# Reading a minibinder interface through its side chains

The target was a DUF1934 domain-containing protein from Bacillaceae, and the starting design was a helical minibinder of 63 residues.

Target sequence: MNGHEAGIPVRLMMETVIENGQQRDVHKATAPGIIYRKKDATFLKYTEVIEEAGSVNNVIKITNEGIVILRGGSVSMRQKFLIGQTTEGMYDTPYGQLWMETTTHKMNFRYNQQRNEGDLLLRYNLVLQGEDTGTFTIKMNFQEA

Starting design: RRRRRDDDDLELFLLDSEAWFERRFGRRGYRRFLESRRNPKSISKIAKENGLTIREAVKKLFA

In silico complex, binder last:
């Protein structure tokens, strides 16, 4: 029996703020995506085009315990988020394989089942190749398309 | 051919980091990852080799 269902199309609005010392960068994007609801997890999928890197498929798994982000396509990445913990990951990019350590400071997910809309907040510190690259704040809002 | 994509994605999320890396990159790829962790090339050098500042590289990959 196939218990897997087609997801619900959503419109994503995303903002990433990167803070490192006095430097602050803000990146905003929108994209179509798909949300899947399981009893133990919510999955959010979307594709983006990264300049010079090409098409990247994103899958975000959200549970009460944590969040995992997978990126695939022209890159390959796994990044795990556990509140108050440092986790390791790897990011295979056109620039080479990058070792990551993610320390999660804030993690919040809200989903309105009646409207199929919600938001996700992640704040974490990223160490890349052994060097602290700053604090990242990701905000995502989605609504049924 | 694409019928198993969503199942594969879900199965990948169930794996821990080690198993995920081996599944995705093979044993040799995982071994290279372990070696790069022990003596990592600085992100500054990687960015410079690609005509980027560190800030630009991080934005391209994580923003």
């Amino acid at each position: 029996m196939n218990g897997h269902e087609a997801g619900i199309p959503v419109r994503l609005m995303m903002e990433t703020v990167i803070e490192n010392g006095q430097q602050r960068d803000v990146h905003k994007a929108t994209a179509p995506g798909i949300i899947y609801r399981k009893k133990d997890a919510t999955f959010l999928k979307y594709t983006e085009v990264i300049e010079e890197a090409g098409s990247v498929n994103n899958v975000i798994k959200i549970t009460n315990e944590g969040i995992v982000i997978l990126r695939g396509g022209s890159v390959s990445m796994r990044q795990k988020f556990l509140i108050g913990q440092t986790t390791e990951g790897m990011y295979d990019t056109p620039y080479g394989q990058l070792w990551m350590e993610t320390t999660t400071h804030k993690m919040n997910f809200r989903y309105n089942q009646q409207r199929n809309e919600g938001d996700l907040l992640l704040r974490y510190n990223l160490v890349l190749q052994g060097e602290d690259t700053g604090t990242f704040t990701i905000k995502m809002n989605f609504q049924e398309a | 051919r694409r019928r198993r994509r969503d199942d594969d994605d879900l199965e990948l999320f169930l794996l821990d980091s080690e198993a995920w890396f081996e599944r995705r990159f093979g044993r040799r790829g995982y071994r290279r990852f372990l070696e790069s962790r022990r003596n990592p090339k600085s992100i500054s050098k990687i960015a410079k080799e690609n005509g980027l500042t560190i800030r630009e590289a991080v934005k391209k990959l994580f923003a």

All structures and binding outcomes described here were computed, not measured.

The binder lay across the target's strands. Helix 1 rested on the patch around target F43 and V59, helix 2 against target L70, R78 and M90, and helix 3 against target E88 and W99. Helix 4 met the target loops carrying Y95 and Q129, while helix 5 reached from target D25 to a hydrophobic cluster around Y91. Each mutant was made from, and compared with, the best design so far, called the parent.

## 1. F62I

Binder F62, in helix 5, sat among target Y91, M100, L126, L128 and F136. The prediction for F62I was weaker binding. The mutant could not be placed reliably, but a smaller, β-branched side chain would probably fill this cluster less well than a flat ring.

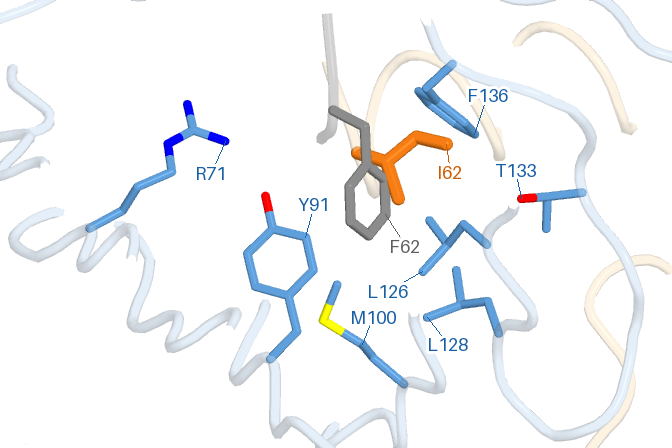
F62I beside target Y91, M100, L126, L128 and F136, with the old side chain gray, the new one orange and target residues blue. In every panel, a dashed line is a polar contact in that particular model; the discussion ignores those that don't recur across predictions.

## 2. F62L

The same binder ring, lodged against target Y91 and its neighbors, became leucine. Judged against the parent, the effect was a large reduction in predicted binding. No dependable pose emerged. Leucine is hydrophobic without being β-branched, so the two mutants together suggested that the ring's size and shape mattered.

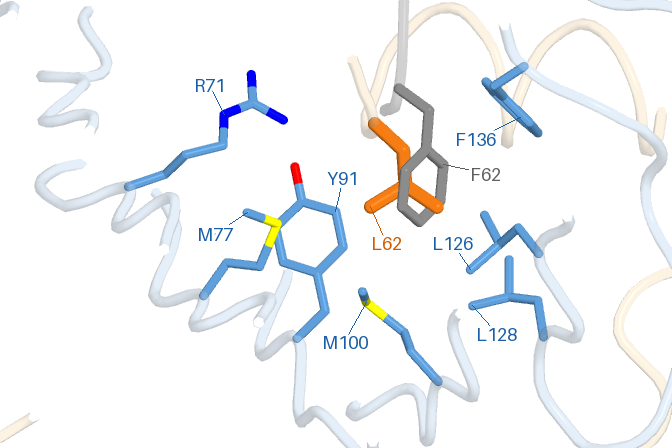
F62L among target M77, Y91, M100, L126, L128 and F136.

## 3. W20Y

Binder W20, in helix 2, lay against target L70, M77 and R78. W20Y had essentially no effect on modelled binding, and the parent was retained. Tyrosine kept the contacts with target L70 and R78 but lost M77. A smaller aromatic apparently covered enough of this surface.

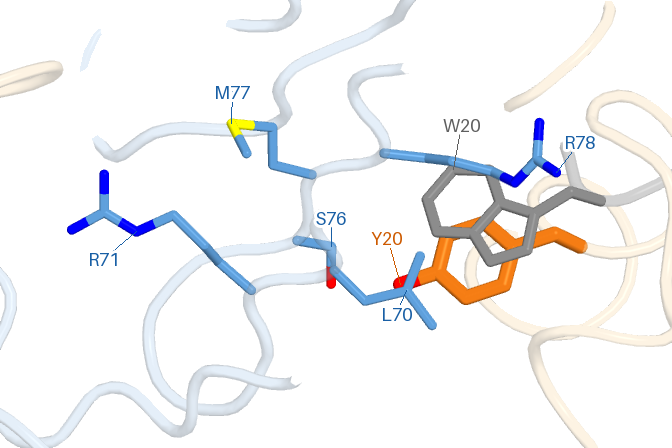
W20Y near target L70, M77 and R78.

## 4. S17W+K60H

Binder S17, in helix 2, hydrogen-bonded to target R78, and binder K60, in helix 5, formed a salt bridge with target E52. With S17W+K60H, the binder was predicted to hold the target less firmly. Its new contacts were uncertain. Tryptophan replaced a small hydroxyl with bulk, and the mostly neutral histidine replaced a positive charge, so either edit could have been responsible.

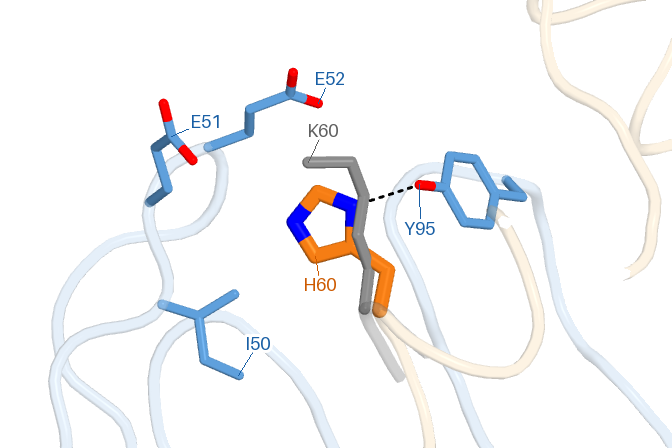
K60H with target I50, E51, E52 and Y95.

## 5. F33L+L61F

Binder F33, in helix 3, touched target M90 and W99. Binder L61, in helix 5, nestled against target Y91, T93 and Y95, with backbone hydrogen bonds to R71 and Y91. With F33L+L61F, computed binding dropped sharply. The model gave no trustworthy placement. Lost coverage at binder position 33 and crowding at 61 were both plausible, and the pair did not separate them.

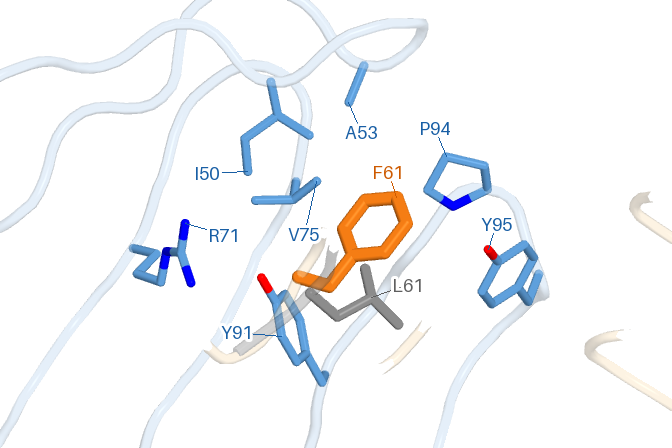
L61F near target I50, R71, Y91 and Y95.

## 6. W20L+L61S

This mutant changed binder W20, which covered target L70, M77 and R78, and binder L61, which met target Y91, T93 and Y95. When both edits entered the parent, predicted binding declined steeply. The binding arrangement was left unresolved. Removing nonpolar surface from two patches probably hurt, though neither edit was tested alone.

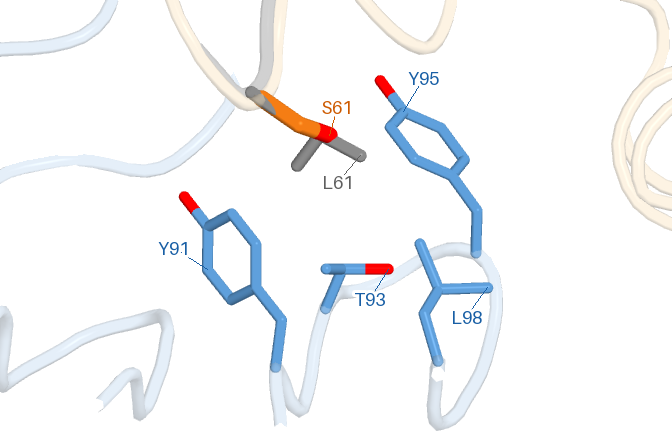
L61S beside target Y91, T93, Y95 and L98.

## 7. R32A+I43N

Binder R32, in helix 3, only grazed target Q97. Binder I43, in helix 4, pressed against target L98, L128 and E131 and made a backbone hydrogen bond to E131. Predicted affinity for R32A+I43N came out far lower, with no reliable pose. Placing a polar amide against two leucines seemed the likelier cause, but a contribution from R32A could not be excluded.

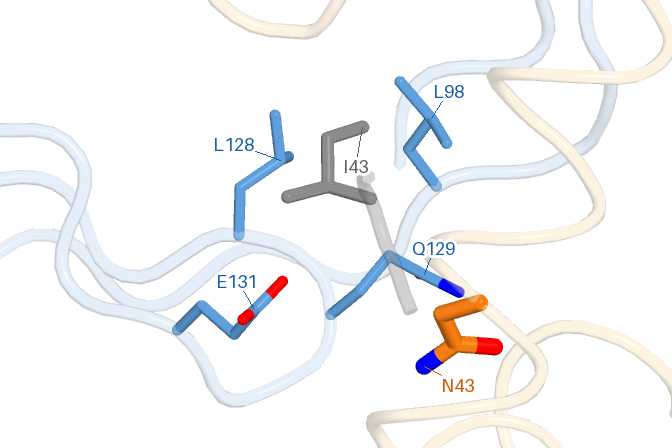
I43N laid onto the parent's pose, with target L98, L128, Q129 and E131.

## 8. R55L

Binder R55, in helix 5, leaned on target Q23 and formed a salt bridge with target D25. The effect of R55L was a reduction in modelled binding. Leucine's contacts could not be established, but it carries no charge to pair with aspartate, which may explain the loss.

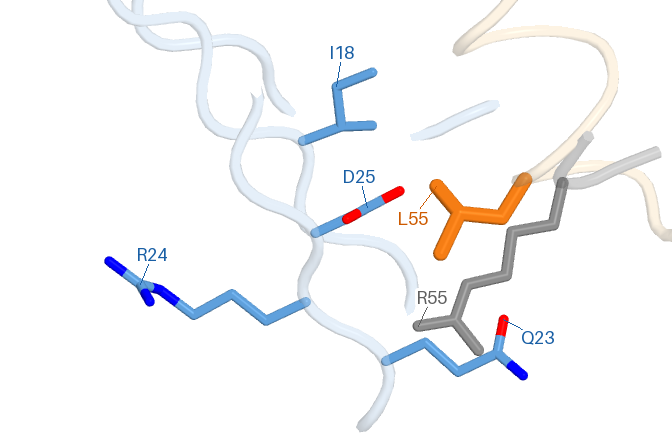
R55L near target I18, Q23, R24 and D25.

## 9. R37D

Binder R37, in helix 3, paired with target E88 and lay against target W99. R37D greatly weakened predicted binding. Although the pose was uncertain, the chemistry offered a likely reason: aspartate would put a negative charge near target E88, and its short side chain would offer little surface to the tryptophan.

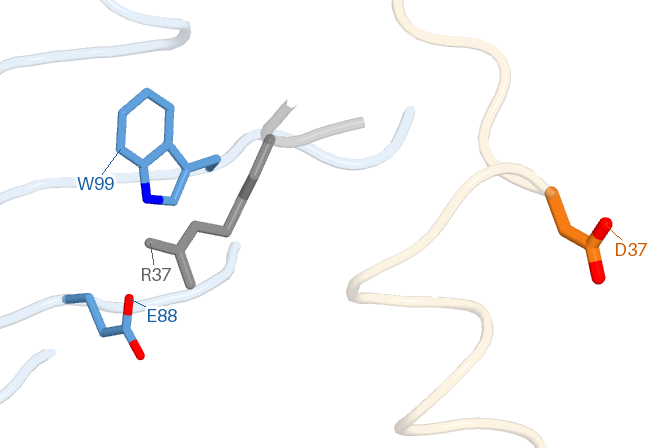
R37D laid onto the parent's pose, with target E88 and W99.

## 10. R55I

Binder R55, the partner of target Q23 and D25, became isoleucine this time. Binding dropped, according to the model, and the mutant had no well-defined placement. Two differently shaped hydrophobic residues had now fared alike, pointing to the lost charge or reach of arginine.

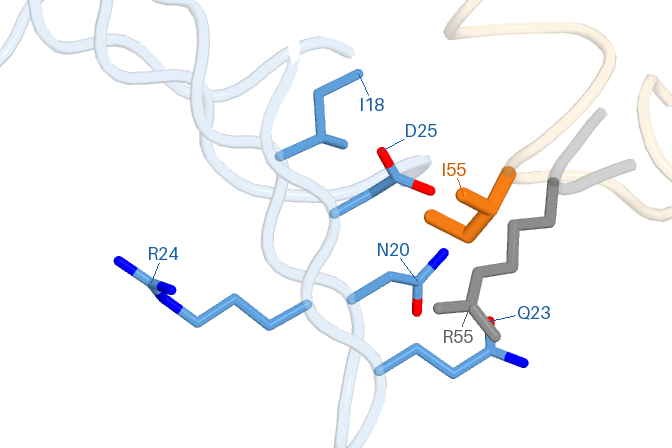
R55I near target I18, N20, Q23 and D25.

## 11. W20T+F62I

Two binder aromatics were replaced: W20, over target L70, M77 and R78, and F62, in the cluster around target Y91. When W20T+F62I was introduced, computed binding declined, and the starting design remained the parent. No contacts could be assigned with confidence. F62I alone had produced a broadly similar loss, so this mutant said little about threonine at binder position 20.

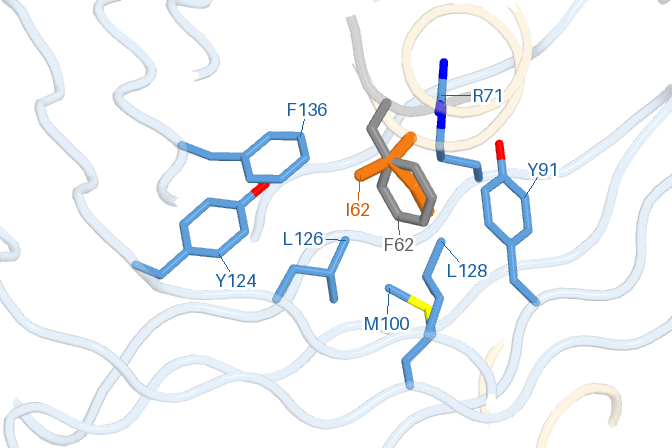
F62I in the double mutant, with target Y91, M100, Y124, L126, L128 and F136.

## 12. R5F

Binder R5, in the N-terminal loop, had no consistent contact with the target. Predicted affinity went up with R5F, and this mutant became the parent. The new ring settled against target Y36 and V59. It probably gave a loose segment a hydrophobic foothold, extending the interface.

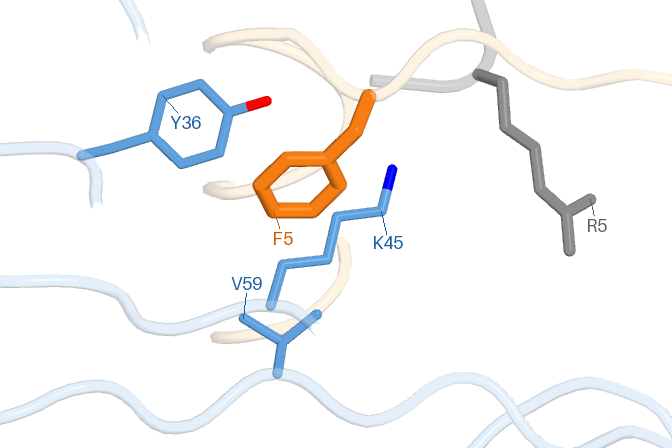
R5F with target Y36, K45 and V59, the old binder laid onto the new pose.

## 13. L10F+F13L

In helix 1 of the new parent, binder L10 touched target F43 and binder F13 touched target L70. The effect of swapping them, L10F+F13L, was an improvement in predicted binding, and both edits were carried forward.

Binder F10 reached target E5 and Y36 as well as F43, while binder L13 fitted against target F43, V59, K61, V68 and L70. Nearby, binder F5 gained target I34, and binder R4 gained contact with target A6 and a backbone hydrogen bond to target K45. A salt bridge between binder K60 and target E51 was lost. Moving the ring roughly one helical turn may have seated the whole segment better, though the credit belonged to the pair.

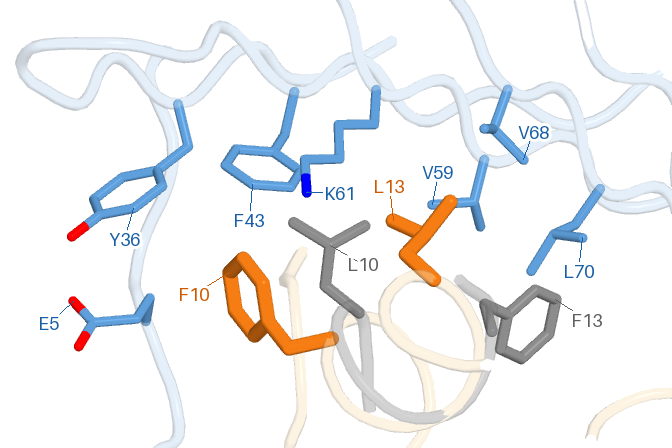
L10F+F13L with target Y36, F43, V59, V68 and L70, the old binder laid onto the new pose.

## 14. R24Y

Binder R24, in helix 2, rested on target S76 and hydrogen-bonded to it. R24Y weakened modelled binding by a wide margin. Yet tyrosine kept both interactions. Elsewhere, binder R4 lost its contacts with target H4, A6 and K45, while binder S17 and F21 gained target R78 and G89, respectively. The local contacts did not explain so large a loss.

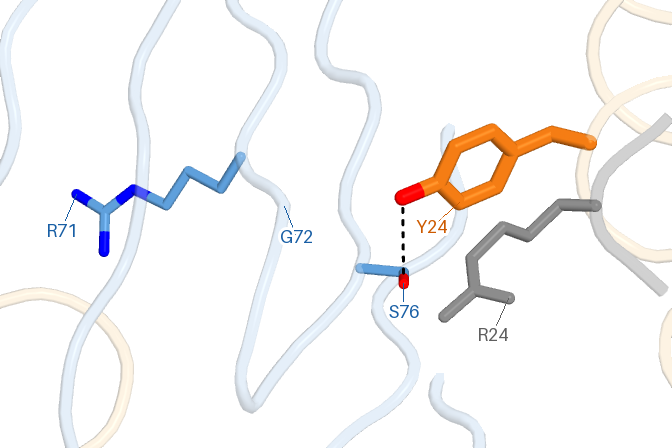
R24Y beside target R71, G72 and S76.

## 15. I54R

Binder I54, in helix 5, just brushed target E131. With I54R, the binder was expected to hold the target about as firmly, and the edit was not kept.

Arginine formed a salt bridge with target E131 and a hydrogen bond to the backbone of target D132. Other contacts shifted both ways: target L98, for example, gained binder L61 but lost binder I43. Charged groups give up favorable interactions with water when they pair, which may be why the new bonds brought no net benefit.

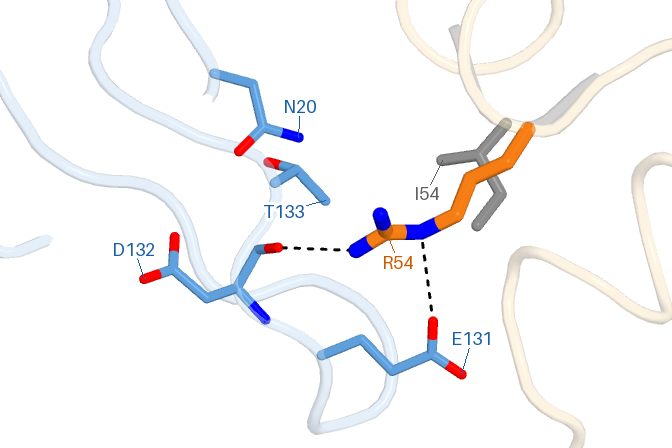
I54R near target N20, E131, D132 and T133.

## 16. D16Y

Binder D16, in the loop before helix 2, made only glancing contact with target R78. On changing it to tyrosine, computed binding fell heavily, and no credible pose remained. The sparse contacts did not account for this. Aspartate may have capped the start of helix 2 or complemented the nearby positive charge, or tyrosine may have been too bulky.

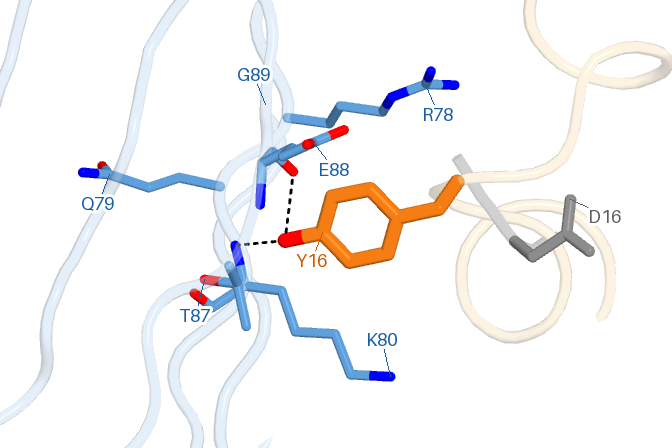
D16Y near target R78, Q79, K80 and E88.

## 17. L14D

Binder L14, in helix 1, scarcely reached target K61. When L14D was introduced, predicted binding improved, and the mutant became the parent. Aspartate formed a salt bridge with that lysine, while binder R4 lost its contact with target A6. The gain probably came from turning an underused hydrophobic side chain into a charge partner.

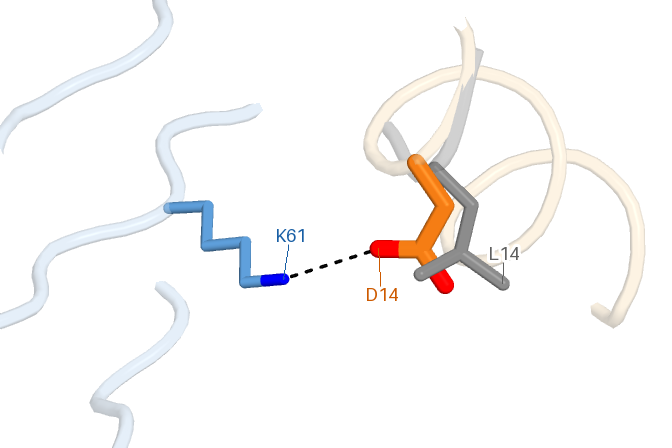
L14D beside target K61.

## 18. I46N

Binder I46, in helix 4, lay against target Y95 and Q129. Predicted affinity for I46N was far below the parent's, so the edit was dropped.

Asparagine hardly met target Y95. Binder P40 and K41 also lost their interactions with target Q129, and binder I43 lost target L128, although binder I54 picked up that leucine and binder D7 bonded to the backbone of target G3. Isoleucine probably helped hold helix 4 and the preceding loop against the target.

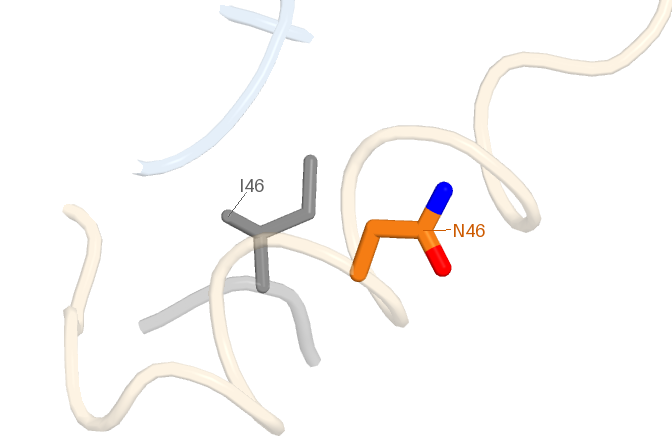
I46N with the old binder laid onto the new pose and no target residue near enough to draw.

## The resulting design

The best design was mutant 17, which carried R5F+L10F+F13L+L14D. Its predicted binding was far better than the starting design's, and its interface was modelled with confidence.

Final design: RRRRFDDDDFELLDLDSEAWFERRFGRRGYRRFLESRRNPKSISKIAKENGLTIREAVKKLFA

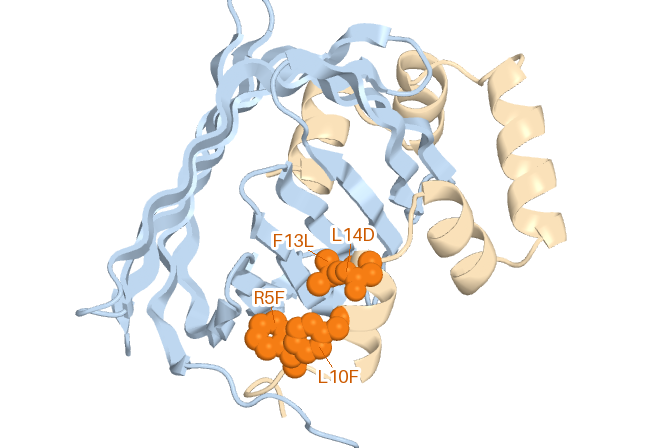
The whole final complex, with the target pale blue, the binder pale orange and side chains that differ from the start as orange spheres.

## What this target wants from a binder

The predictions favored hydrophobic coverage of the strands around target Y36, F43 and V59, supplied by binder F5 and the F10/L13 pair, with an acidic residue at binder position 14 facing target K61. At the other end, they favored phenylalanine at binder position 62 in the cluster around target Y91, and isoleucine at binder position 46 against target Y95. Binder position 20 accepted either tryptophan or tyrosine. Keeping binder F33, I43 and L61 also looked prudent, although they were changed only in double mutants.

Among the charged positions, the predictions favored binder R37 opposite target E88 and binder R55 opposite target D25. They also preferred binder D16 and R24 to tyrosine, for reasons the contacts left unclear. The changes to avoid in the binder were an aliphatic residue at 62, a polar amide at 46, charge reversal at 37 and hydrophobic replacements at 55. An added salt bridge did not guarantee better predicted binding: it accompanied a gain at binder position 14 and made no clear difference at 54.